The target is a transcription elongation factor from Paracoccaceae.

Target sequence: MTQDRAALKAKLHERMKALEEAELAAAIEHYEAHMADSRLSGREQHDNDDIADSVTELNLAQGFEHPVEEHQAKIAAIRSLDLSPTDVVRPGAAIVVGGKNFIVSVATARFDCEGETWMGISTQAPIYRAMDGLSAGDSFELGGRNMVIDEVF

Starting binder sequence: SDNMTIEELKKEFEEIADKHKLPYIMLENEDGELVVEAADGKPLETPEGRRLIDLEKRIQAKRKAQ

This is the structural model for those sequences.
Amino acid sequence: MTQDRAALKAKLHERMKALEEAELAAAIEHYEAHMADSRLSGREQHDNDDIADSVTELNLAQGFEHPVEEHQAKIAAIRSLDLSPTDVVRPGAAIVVGGKNFIVSVATARFDCEGETWMGISTQAPIYRAMDGLSAGDSFELGGRNMVIDEVF
Amino acid sequence: SDNMTIEELKKEFEEIADKHKLPYIMLENEDGELVVEAADGKPLETPEGRRLIDLEKRIQAKRKAQ
């Protein structure tokens, strides 16, 4: 039923937000711990054997900023997503292909929602670009293989 | 020489992807043909991505031998 699918998409939305907020929190924690090490622990130890030099620690801290910014951008994209039901593949569509469930949002690892495995795909992904604007029953080519869209909602 | 079944190889693919939180997809069409793609559109150039591509190739090889 369409109402059952709208409820599922609301659950997916909540699940994706929660997962990405947890990843952001973890990224912030790593960033803050590294910044503390580079500014406080490194100075107090003055132990070259146990501490990377200041340049190395600074480079690691800068690497941690990118994950934080990346997760912030993903959360913003998830929050702005139009999850209303749709007959065509577009941002916010849920899609079944090859027996697998996808949501067009941000790229994610596999996650469970309501007893099934899901994955977010970004609009930059080849699978999205190949399906953009198509509908259930349509076929598309991915990696030289013919694929058929089973469901769009 | 490859003692793993197709299902064991698919399970290993998923375990590696889950362990490293990799946004990689393995899809199979009705003809049993496989494709591995990145959900984020980024190249599969990492060591972990290459392991996943290797698993895809091994599955394809076992199907061809059937």
């Amino acid at each position: 039923m369409t109402q059952d699918r709208a409820a599922l998409k609301a659950k997916l939305h909540e699940r994706m937000k929660a997962l990405e907020e947890a990843e952001l929190a973890a990224a912030i924690e790593h960033y803050e711990a590294h910044m503390a090490d580079s500014r406080l622990s490194g100075r107090e130890q003055h132990d070259n054997d146990d501490i990377a030099d200041s340049v190395t620690e600074l480079n690691l801290a800068q690497g941690f900023e990118h994950p934080v910014e990346e997760h912030q951008a993903k959360i913003a994209a998830i929050r702005s997503l139009d999850l209303s039901p749709t007959d065509v593949v577009r941002p916010g569509a849920a899609i079944v292909v090859g027996g697998k469930n996808f949501i067009v949002s941000v790229a994610t690892a596999r996650f469970d929602c309501e007893g099934e495995t899901w994955m977010g795909i970004s609009t930059q992904a080849p699978i999205y670009r190949a399906m953009d604007g198509l509908s259930a029953g349509d076929s598309f080519e991915l990696g030289g293989r013919n694929m058929v869209i089973d469901e769009v909602f | 020489s490859d003692n793993m079944t197709i299902e064991e190889l698919k399970k290993e693919f998923e375990e590696i992807a889950d362990k490293h939180k990799l946004p990689y997809i393995m899809l199979e069409n009705e003809d049993g043909e496989l494709v591995v793609e990145a959900a984020d559109g980024k190249p599969l150039e990492t060591p972990e991505g290459r392991r996943l591509i290797d698993l895809e190739k091994r599955i394809q090889a076992k199907r061809k031998a059937q």

The structures and binding effects described here, however plausible, are computed predictions and not measurements.

## Mutant 1

The L27Y/E28R mutant, modelled with the target, is seemingly a far weaker binder than the starting design, our template. No reliable pose emerges. In the template, binder Leu27 rests against target Val97, Lys100, Phe102 and Met147, while Glu28 is peripheral. Tyrosine may be too bulky for that mostly greasy patch, though the arginine could also contribute.

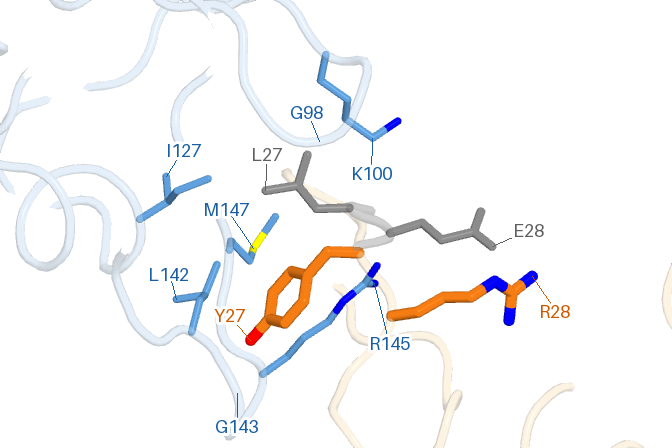
L27Y/E28R near target Gly98, Lys100 and Met147, with old side chains gray, new ones orange and target residues blue. Here and below, any dashes link polar atoms that lie close in one sampled model; only those that persist from model to model count as bonds in the text.

## Mutant 2

With N29D/E37V, the predicted grip is about as tight as before, so the template stays. Binder residue 29 trades a hydrogen bond to the backbone of target Asn146 for a salt bridge with Arg145. Residue 37 shifts from target Pro126 and Leu142 to Phe102 and Ile127. These exchanges may roughly cancel.

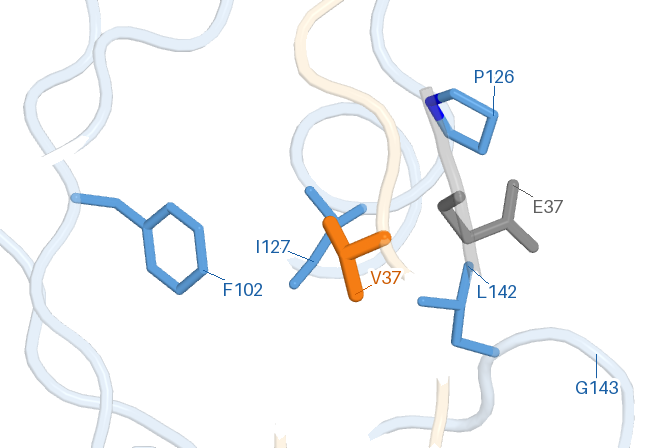
E37V beside target Phe102, Pro126, Ile127 and Leu142.

## Mutant 3

Following A39V/D40G, the binder is expected to hold less tightly. Its loop residue 39 keeps the backbone-to-backbone hydrogen bond with target Ser122 and reaches Met119, but loses another bond to Ser122. Gly40 gives up the aspartate's packing against target Ala107 and may loosen the loop.

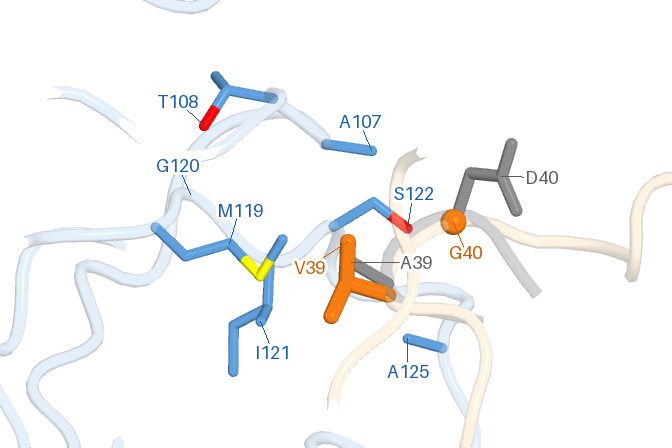
A39V/D40G near target Ala107, Met119, Ile121 and Ser122.

## Mutant 4

On this prediction, L27A/E33D would make binding much weaker. Binder Ala27 reaches only target Gly98, abandoning the leucine's patch, while Asp33 meets target Arg145 as the glutamate did. Lost hydrophobic packing is the likelier cause, especially as binder Ile25 also leaves target Met119 and Ile127.

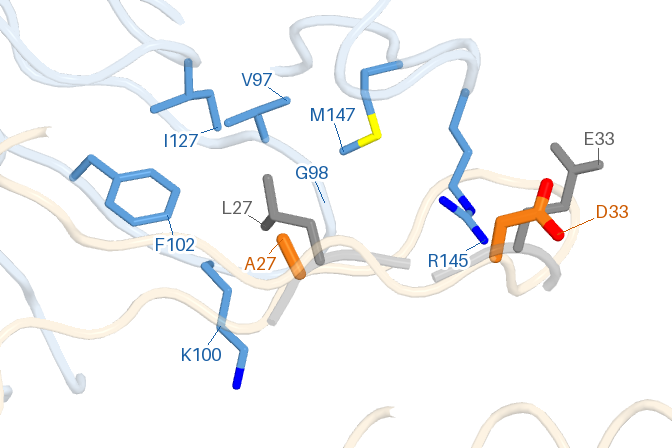
L27A/E33D with target Val97, Lys100, Phe102, Arg145 and Met147.

## Mutant 5

Modelled in complex, E33D/A39N appears to be a far weaker binder. Asp33 still lies against target Arg145, and Asn39 keeps the alanine's packing while adding hydrogen bonds to the backbone of target Thr108 and Gly120. The contacts do not explain the drop, and since E33D recurs here, we cannot assume it was harmless earlier.

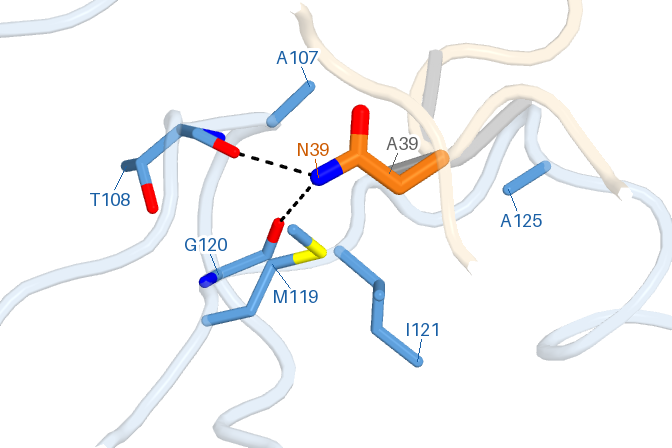
A39N beside target Ala107, Thr108, Gly120 and Ile121.

## Mutant 6

The computed grip of L22M/Y24N is far looser than the template's, with no dependable pose. Binder Leu22 and Tyr24 only graze the target, around Met119, so lost contacts explain little. Tyr24 may instead help support the binder's first strand.

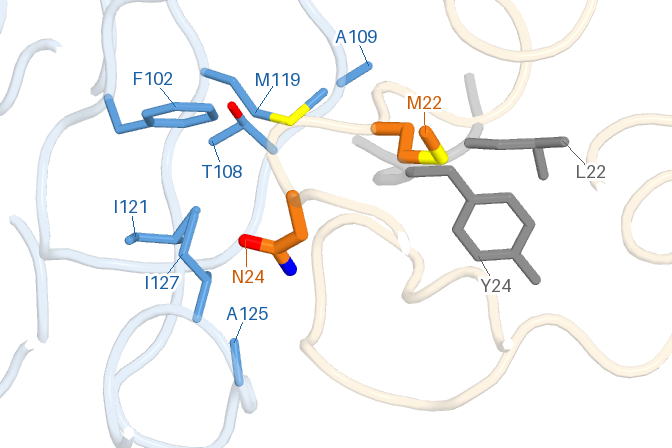
L22M/Y24N laid onto the template's pose, near target Ala109 and Met119.

## Mutant 7

After M26W/E37F, the binder is predicted to hold about as tightly as the template. Trp26 leans on target Lys100 in place of a backbone hydrogen bond, and Phe37 meets target Phe102, Ile127 and Leu142 but leaves Pro126. Both aromatics find room, yet the pair brings no advantage and is not kept.

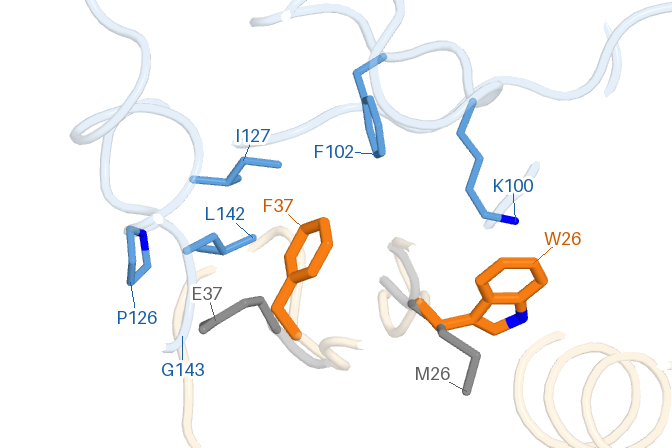
M26W/E37F with target Lys100, Phe102, Ile127 and Leu142.

## Mutant 8

By this calculation, I25T/L27N would weaken binding greatly. Binder Ile25 sits against target Phe102, Met119 and Ile127; threonine loses Ile127 and meets Arg110. Asn27 hydrogen-bonds to the backbone of target Val97 but leaves Phe102 and Met147. Polar groups shed water at a cost, which this greasy surface probably cannot repay.

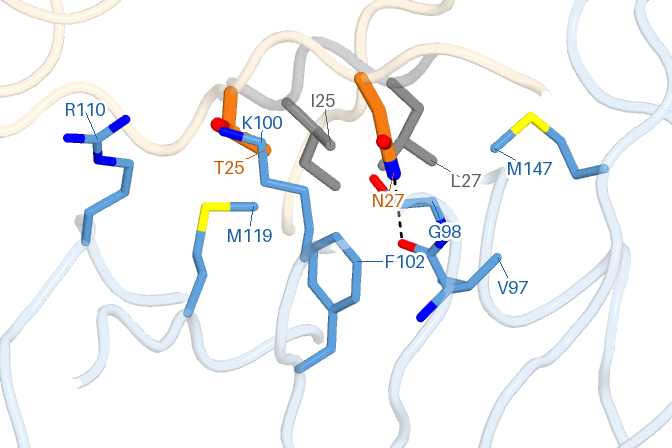
I25T/L27N near target Val97, Phe102, Met119 and Met147.

## Mutant 9

The modelled I25F/L34E mutant is seemingly a stronger binder, and becomes the template. Phe25 keeps the isoleucine's partners, target Phe102, Met119 and Ile127, and its larger ring may cover them more fully. Residue 34, formerly a marginal contact, gains a backbone hydrogen bond to target Arg145. Meanwhile, target Arg110 loses its salt bridge with binder Asp18 and bonds to the backbone of binder Tyr24. Neither mutation can claim the gain alone.

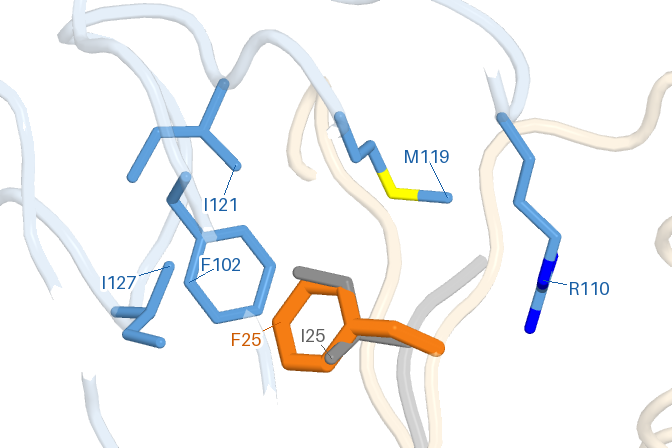
I25F beside target Phe102, Met119 and Ile127.

## Mutant 10

M26S/L27K has a predicted grip far looser than the new template's, and no trustworthy pose. Binder Met26 bonds to target Lys100 through its backbone, which serine could also do. Lys27 is more suspect, since it would put a positive charge against target Phe102 and Met147, close to Lys100.

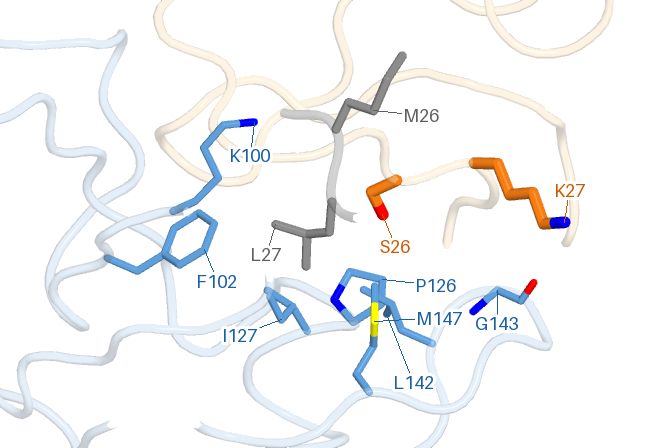
M26S/L27K laid onto the template's pose, near target Lys100, Phe102 and Met147.

## Mutant 11

Following F13H/F25R, the binder should, by prediction, hold much less tightly, and its placement is uncertain. Arg25 would bring charge into the hydrophobic patch of target Phe102, Met119 and Ile127. Binder Phe13, in the first helix, only brushes target Arg110, so histidine there may matter more to the fold.

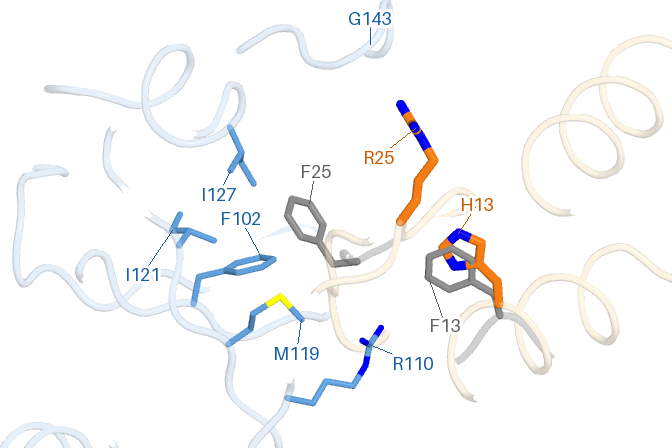
F13H/F25R laid onto the template's pose, near target Phe102, Arg110 and Met119.

## Mutant 12

On this prediction, M26N/A39D would make binding far weaker, again without a credible pose. Binder Ala39 nestles against target Ala107, Met119 and Ile121, where a carboxylate would probably be costly to bury. Asn26 may also destabilize the strand that bonds to target Lys100.

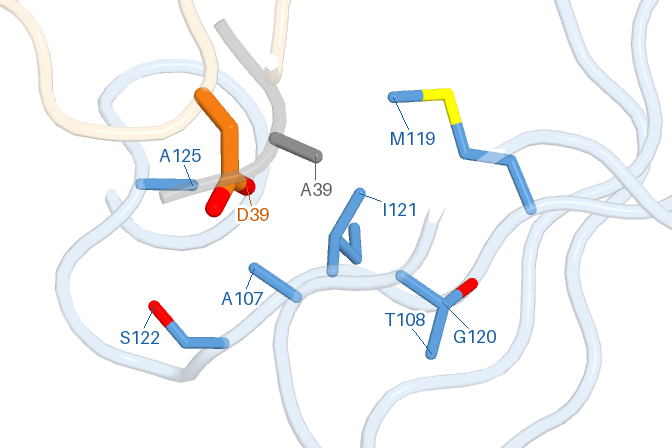
A39D near target Ala107, Met119, Ile121 and Ser122.

## Mutant 13

In the modelled complex, L22V/E37S seems no different as a binder, and is not carried forward. Residue 22 stays peripheral. Ser37 only skims target Pro126 and Leu142, where the glutamate packed, while binder Asp40 gains a hydrogen bond to target Ser122. With valine and phenylalanine also tolerated, position 37 appears to contribute little.

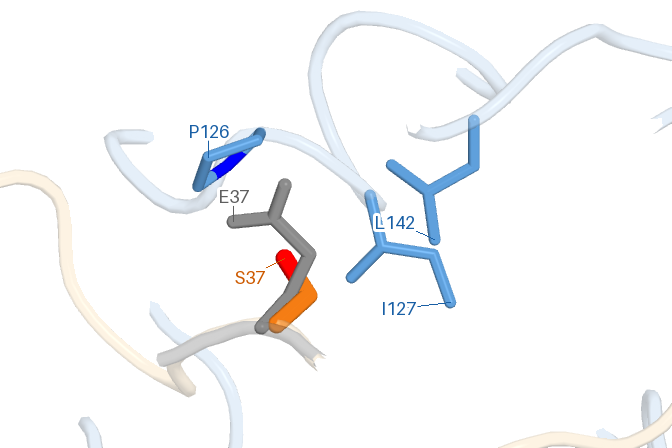
E37S beside target Pro126, Ile127 and Leu142.

## Mutant 14

The expected grip of N29I/E30L is much looser than before. Binder Ile29 lies against target Arg145 and Met147 but cannot make the asparagine's hydrogen bond to Asn146, and Leu30, in the following loop, newly touches Asn146. Aspartate also lost that bond but supplied a salt bridge, so position 29 may need some polar link. The backbone bonds from binder Tyr24 and Met26 disappear too.

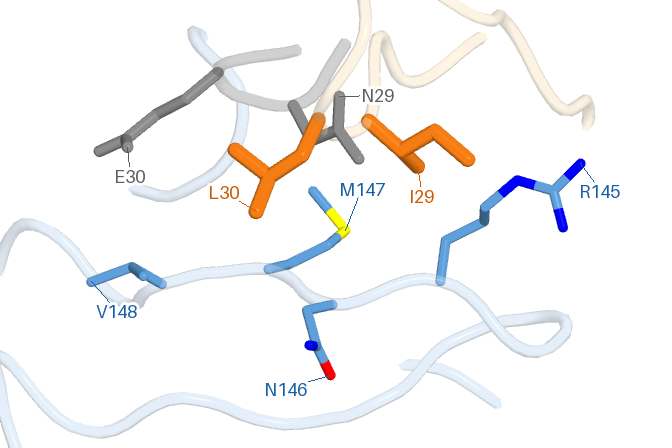
N29I/E30L with target Arg145, Asn146, Met147 and Val148.

## Mutant 15

With L27I/A38V, the binder is predicted to hold the target more tightly, and this mutant becomes the template. Ile27 retains the leucine's contacts with target Gly98, Lys100, Phe102 and Met147, and Val38, like the alanine, scarcely reaches Ala125 and Pro126. Both new residues are beta-branched and may steady their strands, though their effects cannot be separated. Binder Asp18 regains target Arg110 and Asp40 bonds to target Ser122, while the backbone bonds from binder Tyr24 and Glu34 vanish.

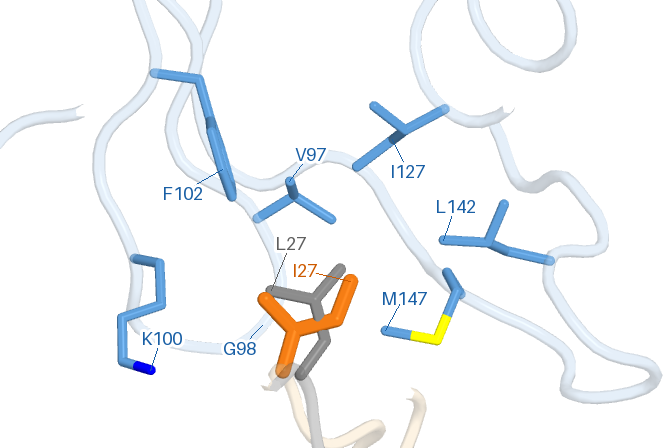
L27I among target Gly98, Lys100, Phe102 and Met147.

## Mutant 16

As computed, K21G/E28N would make binding much weaker. Gly21 loses the lysine's faint contact with target Glu23 and Ala109, while Asn28 gains a backbone hydrogen bond with target Gly98. Binder Glu14 and Asp18 lose their salt bridges to the target's Lys100 and Arg110, perhaps because a flexible glycine lets the preceding helix drift.

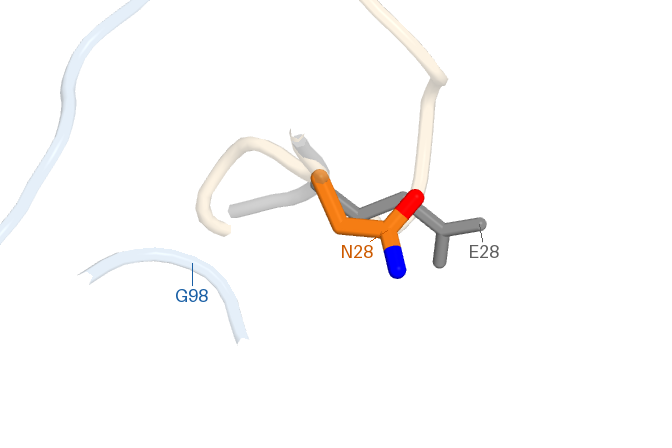
E28N beside target Gly98.

## Mutant 17

Modelled with the target, I27N/E37R looks a far weaker binder and finds no convincing pose. Asparagine again replaces a hydrophobic side chain facing target Phe102 and Met147. Position 37, by target Pro126 and Leu142, has been forgiving, which points toward Asn27, although arginine has not been tested there separately.

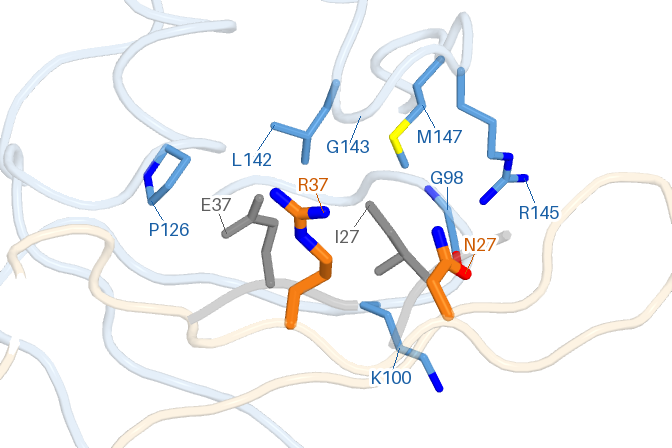
I27N/E37R near target Lys100, Pro126, Leu142 and Met147.

## Mutant 18

The predicted grip of P23S/N29S is far looser than the template's. Binder Ser23 meets target Ala107 and bonds to the backbone of Thr108, which the proline only grazed, but it may leave the loop less rigid. Ser29 loses the hydrogen bond to target Asn146 with no salt bridge in exchange, and binder Phe25 slips from target Met119.

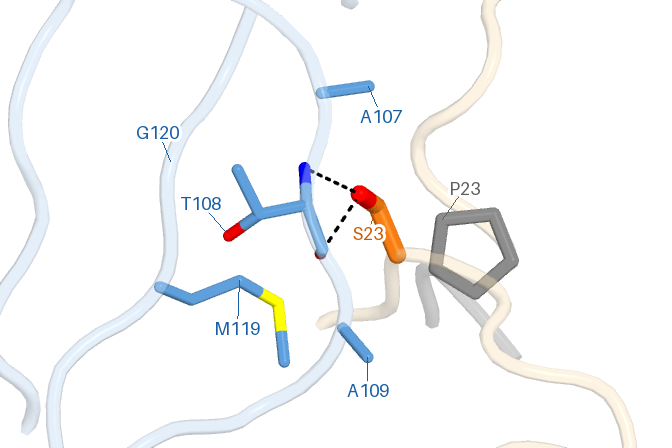
P23S near target Ala107, Thr108 and Ala109.

## What the target favors

The best design by prediction is mutant 15, which carries I25F/L27I/L34E/A38V and has a confidently modelled interface.

Final sequence: SDNMTIEELKKEFEEIADKHKLPYFMIENEDGEEVVEVADGKPLETPEGRRLIDLEKRIQAKRKAQ

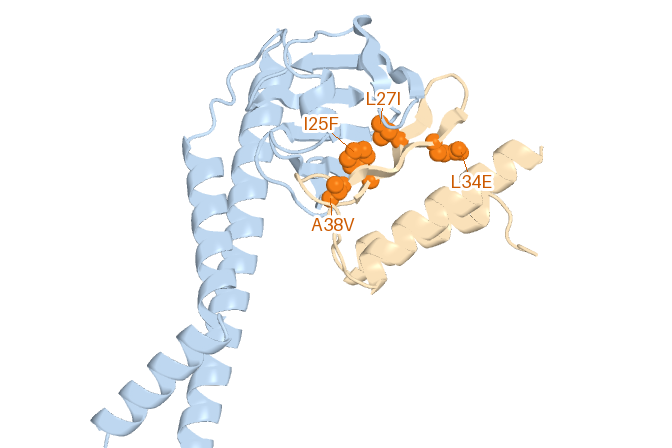
The final complex, with the target pale blue, the binder pale orange and side chains that differ from the start as orange spheres.

The predictions favor sizeable hydrophobic side chains at binder positions 25 and 27: phenylalanine against target Phe102, Met119 and Ile127, and isoleucine or leucine against target Lys100, Phe102 and Met147. Every mutant with a polar, charged or tiny residue at either position is predicted to bind much more weakly, though each carries a second mutation.

Around that core, the models favor a small alanine at binder position 39, its backbone paired with target Ser122, and asparagine or aspartate at 29, reaching target Asn146 or Arg145. The acidic binder residues Glu14 and Asp18 complement target Arg110, with Glu14 also reaching Lys100. Binder position 37 accepts varied side chains.

The predictions argue against burying charge, trading hydrophobic packing for extra hydrogen bonds, and loosening the binder's loops with glycine or by removing proline.